The target is a bacterial helix-turn-helix domain-containing protein, or one domain of it, with the sequence: MNAEPWVTAIDVARHLGVVKDTVYRWRERKGLPAHKIGRLWKFQLSAVDEWVRAGGADDDAENGSEQK

The starting binder is an antibody Fv with a heavy chain (HC) and a light chain (LC): VH: EVQLLESGGGLVQPGGSLRLSCAASGFTFSDHYMSWVRQAPGKGLEWVSSISASGVLTYYADSVKGRFTISRDNSKNTLYLQMNSLRAEDTAVYYCAREALSKNYPQTGMDVWGQGTTVTVSS VL: QAVLTQPASLSASPGASASLTCTLRSGLSKRKHFIYWYQQKPGSPPQYLLRYSADSNKQQGSGVPSRFSGSKDASANAGILLISGLQSEDEADYYCMILHIRNLVFGGGTKLTVL

Co-folded model of the target and the binder:
Amino acid sequence: MNAEPWVTAIDVARHLGVVKDTVYRWRERKGLPAHKIGRLWKFQLSAVDEWVRAGGADDDAENGSEQK
Amino acid sequence: EVQLLESGGGLVQPGGSLRLSCAASGFTFSDHYMSWVRQAPGKGLEWVSSISASGVLTYYADSVKGRFTISRDNSKNTLYLQMNSLRAEDTAVYYCAREALSKNYPQTGMDVWGQGTTVTVSS
Amino acid sequence: QAVLTQPASLSASPGASASLTCTLRSGLSKRKHFIYWYQQKPGSPPQYLLRYSADSNKQQGSGVPSRFSGSKDASANAGILLISGLQSEDEADYYCMILHIRNLVFGGGTKLTVL
């Protein structure tokens, strides 16, 4: 059974080597995978890693997560 | 007064096991990432392991992966390090360290350190 | 190739300044890093001094004198701990540290001798 935990934005920031504001900006503007639980955004690191490997953090307009 | 107190060090044979504890007081333990850092005699500091505030995420130096397990019990304000398959090169003083709180940054430095507990792995 | 390199020793006179370098491995300069500095006196645990990423983004440890300051030398890919007005109690080992991906990494340390 694969019971992956949900983590916070600061945990994702630590994982990716960025600041928390970048994590929120990437969620908002580049489709960083997240789920809102109550008042907080939560993440699964496996989905975050997959998004990174797919080029989601790239500045290119062609990355699969970027809108407009 | 903010304090960290390590215990559980001692003399052990190669291949043996020890469990280190770190008792925290004077702050909200469950808000902080915690780390273990070791220092071999006459050598520099070496990061060993870190654990997230909730305990959900753990991180290990390559030299200890698969042998050491970091954990915490937030209800007891205690950090742990289970050390298995000990080797002579694991001989060191082991420090418990608190990471400072940050609003935005993922790492803020280790602003509180314990006095350390000595682990000796004799060959 | 070590992630962080520090010179093993440095000597300076009382009242002078010491500039302790922490050189990052090639390729790490493309990311913004905080460089964290610690002091360790013989027989004692390390003590946090400060962190530095930029002049606009730094933090002094609690109770750490203002004569300790951080900076960076971008051309050398290095963080710098400057200690001005050296006092005999500044004789200690000094370590830099960064968060590298998910690992905390210490430099090898510099032993500062005050005369």

The site centres on a target helix bearing Asp11, Arg14 and His15, and on the loop that follows it. At the start, HC Glu99 forms a salt bridge with Arg14. Numbering is sequential along each chain shown, and residues without an HC or LC prefix belong to the target. All structures and effects described here are a model's predictions, plausible but untested by experiment. Each mutant is built on and compared with the best design so far, called the template.

The first replacement is LC Leu99 to Asn, in CDR-L3, where the leucine only grazes Arg14. The modelled interface improves, and this mutant becomes the template. The asparagine hydrogen-bonds to the Arg14 backbone and rests against Gly17. The pose also shifts: HC Ser50 and HC Tyr59 gain hydrogen bonds to Arg14 and His15 respectively, while the HC Asn104 side chain lets go of the target loop. The benefit may owe as much to this repositioning as to the asparagine's own bond.

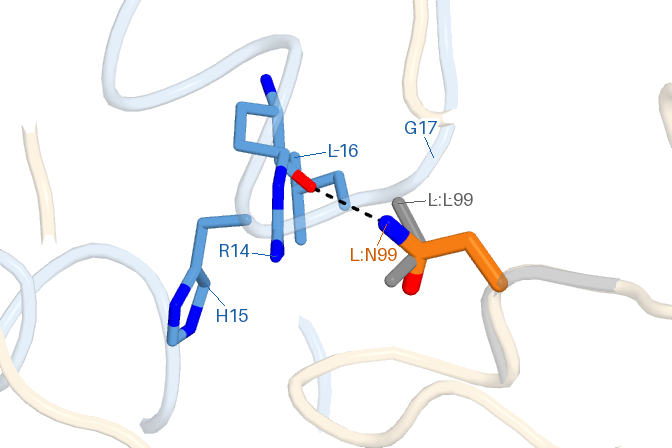
LC Leu99 (gray) to Asn (orange) beside target Arg14 through Gly17 (blue), with the old binder laid onto the new pose. Only one of the repeated predictions is pictured each time, with dashes for its possible hydrogen bonds; a bond that most other predictions lack is treated as absent in the text.

HC Tyr33 to Glu removes a CDR-H1 ring that lies against Arg14 and hydrogen-bonds to Asp11. This is expected to reduce affinity sharply, and no reliable pose emerges. Glutamate probably cannot reproduce the tyrosine's combination of a flat packing surface and a hydrogen-bond donor.

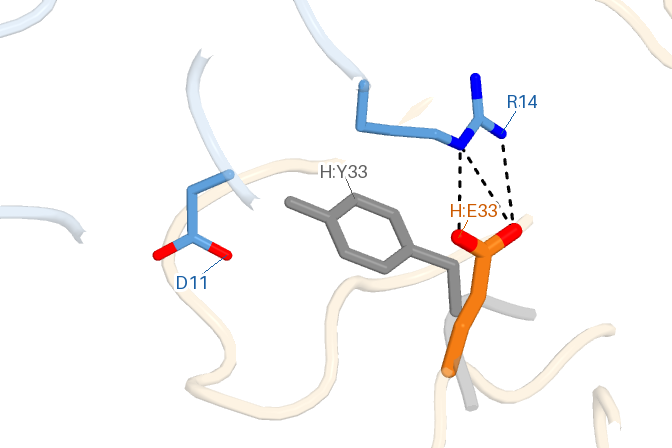
HC Tyr33 to Glu, with target Asp11 and Arg14.

The next mutant pairs LC Arg31 to Ser with LC Leu104 to Asp. The arginine lightly touches Ala57 and Asp58, and the leucine just reaches Arg14. The modelled interface deteriorates severely. With no dependable structure to inspect, the damage cannot be assigned to either replacement.

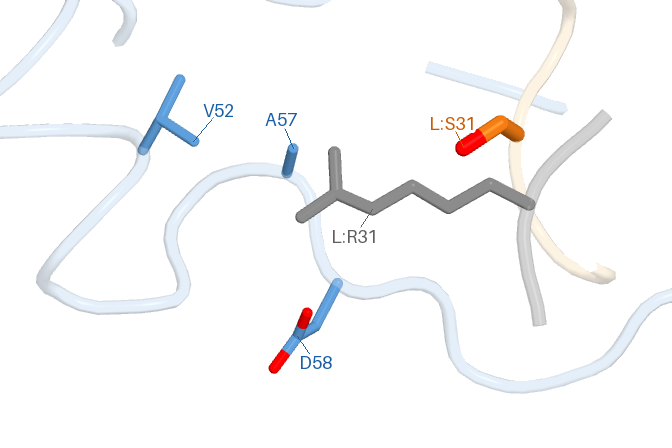
LC Arg31 to Ser, with target Val52, Ala57 and Asp58.

HC Leu57 to Ile and LC Arg102 to Gly come together. The CDR-H2 leucine sits against Val7, Asp11 and Leu45, while the CDR-L3 arginine leans on His15 and shares a backbone hydrogen bond with it. The pair is expected to enhance affinity, and both replacements enter the template. Isoleucine keeps the leucine's partners. Glycine retains the bond to His15 and adds one from its backbone to Arg14, and neighbouring LC Ile101 now packs against His15. Shedding a long side chain may let the loop fit the helix more closely, although neither replacement is tested alone.

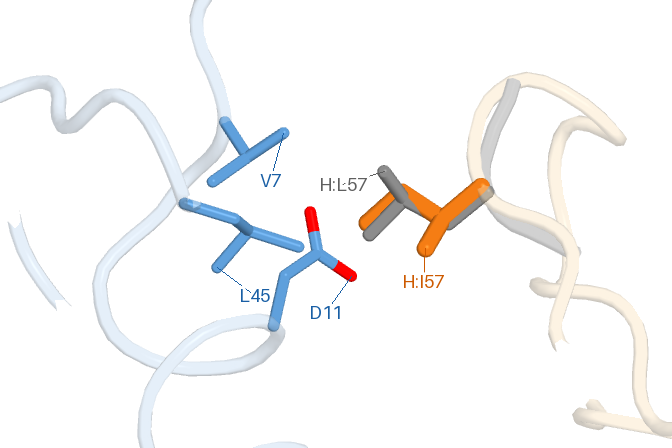
HC Leu57 to Ile, with target Val7, Asp11 and Leu45.

HC Pro106 to Gly alters a CDR-H3 residue that contacts Ile10 and Arg14, and the accompanying LC Asn99 to Leu removes the amide bonded to the Arg14 backbone. Predicted affinity is essentially unchanged, so the template stays. Glycine only skims the target, but leucine packs against Arg14 and HC Asn104 gains a backbone hydrogen bond with Lys20. These gains may offset the losses.

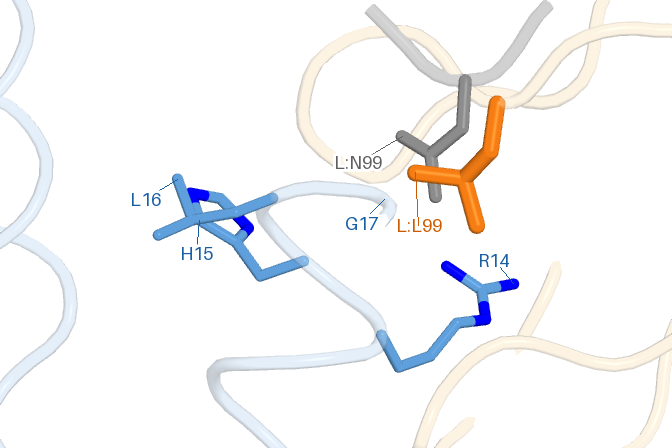
LC Asn99 to Leu, with target Arg14 through Gly17.

HC Tyr33 to Arg again changes the partner of Asp11 and Arg14, this time alongside LC Asn57 to Ser, at a position in faint contact with Val19. A large drop in affinity is predicted, and the binder cannot be placed with confidence. The LC replacement may contribute, but the resemblance to the glutamate mutant suggests that neither charge substitutes for the tyrosine.

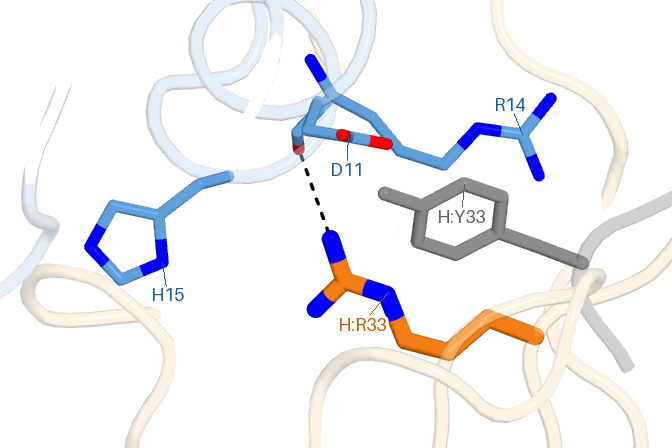
HC Tyr33 to Arg, with target Asp11, Arg14 and His15.

Another mutant combines LC Lys32 to Phe with LC Gly102 to Asn. The lysine lies against Asp59, and the glycine backbone bonds to Arg14 and His15. The modelled interface deteriorates. In a shifted pose, phenylalanine finds no stable partner, while asparagine adds a hydrogen bond to His15 but loses the one to Arg14. Either added bulk in CDR-L3 or the loss of a positive charge near Asp59 could be responsible.

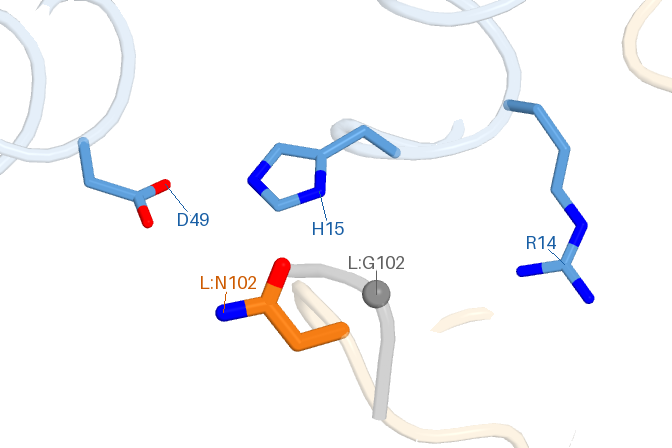
LC Gly102 to Asn, with target Arg14, His15 and Asp49.

LC Asn99 to Thr, on its own, shortens the side chain that meets Gly17 and the Arg14 backbone. The modelled interface holds level, and the template is retained. Threonine makes only glancing contact with Arg14 and His15, so the asparagine's hydrogen bond appears dispensable in this template.

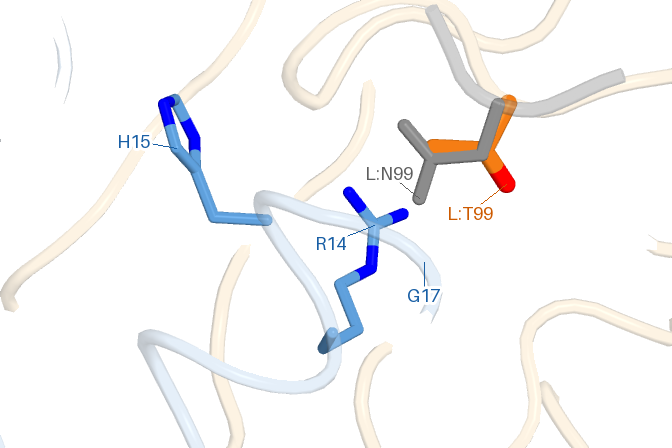
LC Asn99 to Thr, with target Arg14, His15 and Gly17.

LC Lys32 to Arg revisits the contact with Asp59, together with LC Ser53 to Lys at a CDR-L2 position that has no steady partner. Little change in affinity is expected, and neither replacement is kept. The arginine forms a salt bridge with Asp59 and the new lysine brushes Val18. Asp59 lies in a loop, where mobility and exposure to water may limit the value of an ion pair.

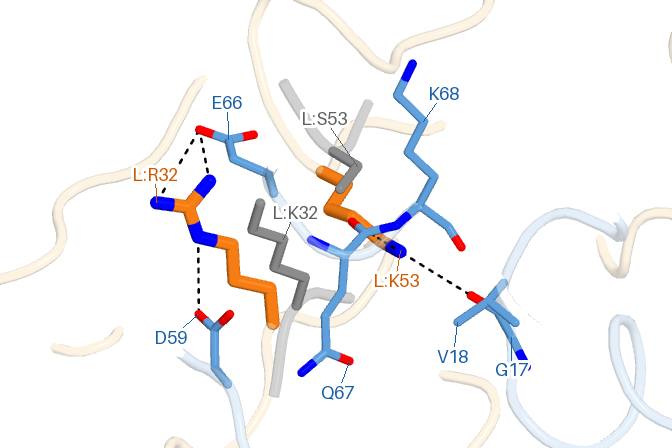
LC Lys32 to Arg and LC Ser53 to Lys, with target Gly17, Val18, Asp59 and Glu66 through Lys68.

HC Ser50 to Asn and HC Thr108 to Ile both border Arg14, which the serine hydrogen-bonds and the threonine scarcely reaches. Together they are expected to reduce affinity. Asparagine preserves the hydrogen bond and isoleucine packs against Arg14, but LC Gly102 loses its bond to that residue. The larger side chains may crowd an already well-enclosed arginine.

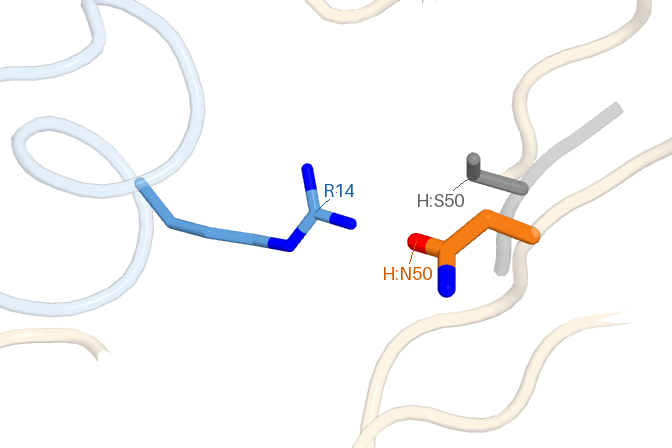
HC Ser50 to Asn, with target Arg14.

Two tyrosines change in the mutant HC Tyr59 to Phe plus HC Tyr105 to Leu. The former lies against Arg14 and His15 and hydrogen-bonds to the histidine, while the latter covers Ile10 and Val19. The modelled interface deteriorates greatly, leaving no trustworthy pose. Loss of the hydroxyl at HC position 59 is a plausible cause, as is loss of the ring at HC position 105.

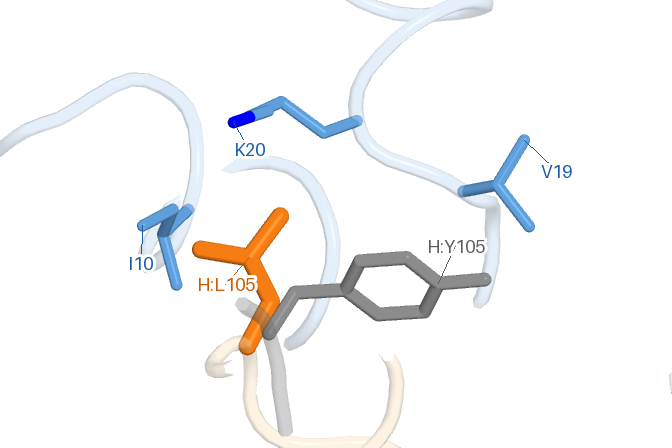
HC Tyr105 to Leu near target Ile10, Val19 and Lys20, with the mutant laid onto the template's pose.

HC Val56 to Met changes a residue touching Pro5, while LC Asn99 to Glu puts an acid in place of the amide beside Arg14 and Gly17. Predicted affinity remains about the same, and the template stands. Methionine still meets Pro5, and glutamate keeps the Gly17 contact without the hydrogen bond to Arg14. Both positions seem fairly permissive here.

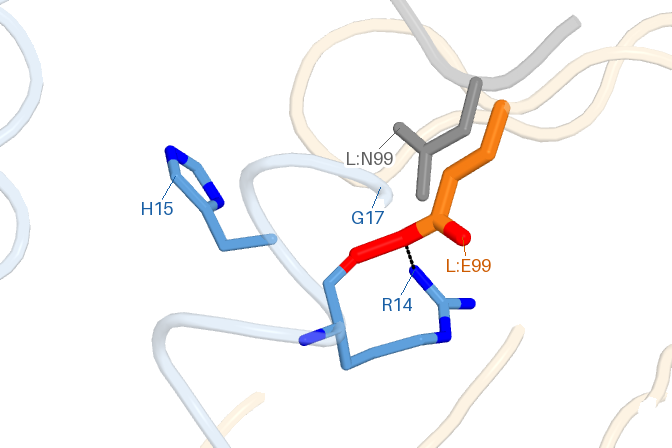
LC Asn99 to Glu, with target Arg14, His15 and Gly17.

HC Ile57 to Val trims the side chain spanning Val7, Asp11 and Leu45, and LC Leu104 to Glu alters a marginal contact with Arg14. The expected result is reduced affinity. Although glutamate forms a salt bridge with Arg14, valine reaches only Leu45, and LC Arg31 loses its bond to the Leu16 backbone. The lost packing may be costly, or a second acid may be unfavourable where HC Glu99 already pairs with Arg14.

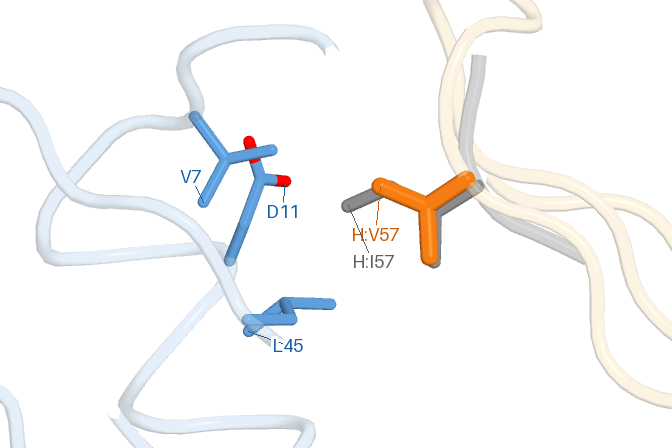
HC Ile57 to Val, with target Val7, Asp11 and Leu45.

HC Tyr59 to Gln and HC Glu99 to Arg replace, respectively, the ring against Arg14 and His15 and the acid paired with Arg14. Predicted affinity falls steeply, and the model settles on no credible complex. An arginine facing Arg14 would probably repel it, though this effect cannot be separated from the loss of the tyrosine.

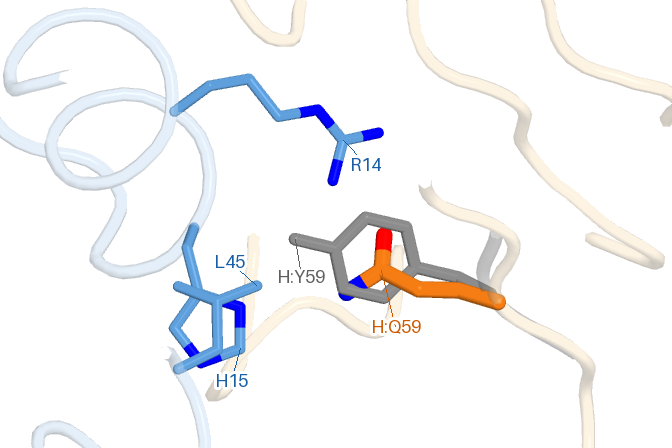
HC Tyr59 to Gln near target Arg14, His15 and Leu45, with the mutant laid onto the template's pose.

HC Lys103 to Glu is combined with LC Ser53 to Lys, and neither original residue has a persistent target contact in the template. The modelled interface improves, and both replacements are adopted. The new lysine packs against the target's terminal Lys68 and hydrogen-bonds to its backbone, while the glutamate has no steady partner. The same lysine replacement brings no gain when paired with LC Lys32 to Arg, so it cannot simply take the credit. The charge reversal in CDR-H3 may help indirectly, but the contacts do not show how.

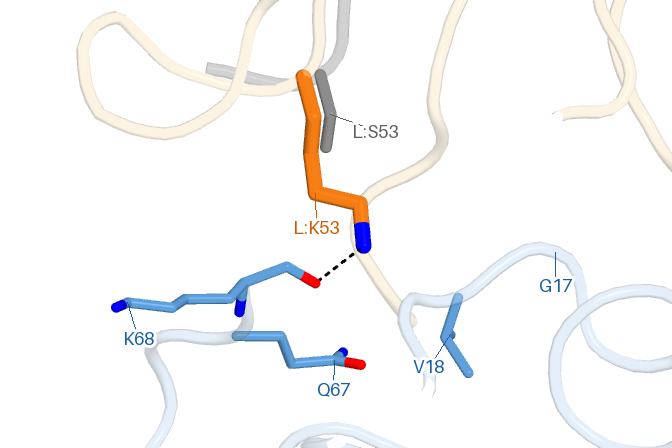
LC Ser53 to Lys, with target Gly17, Val18, Gln67 and Lys68.

This mutant is the best design overall, with a confidently modelled interface that is greatly improved over the start. It carries HC Leu57 to Ile, HC Lys103 to Glu, LC Ser53 to Lys, LC Leu99 to Asn and LC Arg102 to Gly.

Its sequence is: VH: EVQLLESGGGLVQPGGSLRLSCAASGFTFSDHYMSWVRQAPGKGLEWVSSISASGVITYYADSVKGRFTISRDNSKNTLYLQMNSLRAEDTAVYYCAREALSENYPQTGMDVWGQGTTVTVSS VL: QAVLTQPASLSASPGASASLTCTLRSGLSKRKHFIYWYQQKPGSPPQYLLRYKADSNKQQGSGVPSRFSGSKDASANAGILLISGLQSEDEADYYCMINHIGNLVFGGGTKLTVL

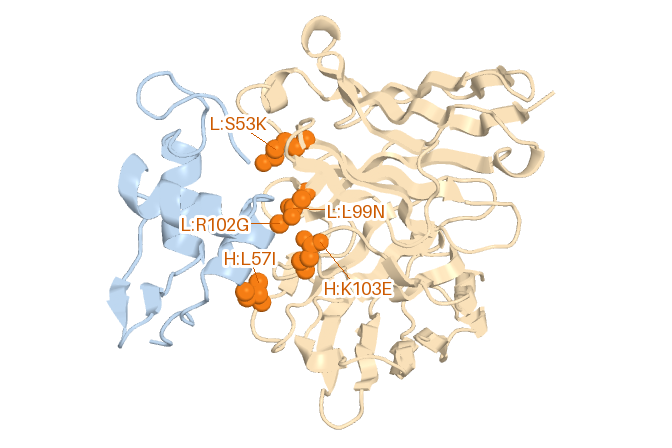
The final complex, with the target in pale blue, the binder in pale orange and the side chains that differ from the start as orange spheres.

The predictions favor a binder that closely surrounds Arg14 and its helix neighbours Asp11 and His15. On the heavy chain, this means tyrosines at positions 33 and 59 for both packing and hydrogen bonding, an acid at 99 to pair with Arg14, a small polar residue at 50, and an aliphatic side chain at 57 long enough to span Val7 and Leu45. The case for HC Tyr33 is the most direct, since the others rest on paired replacements.

On the light chain, the favored arrangement has glycine at 102, with its backbone bonded to the helix, and asparagine at 99, though that position tolerates several side chains once the rest is in place. Basic residues at LC positions 31, 32 and 53 reach the target's C-terminal stretch, with less certain individual value. The predictions argue against stripping the interface tyrosines, placing a positive charge opposite Arg14, enlarging the small residues around it, or putting an acid at LC position 104. An added salt bridge does not by itself signal a better modelled interface.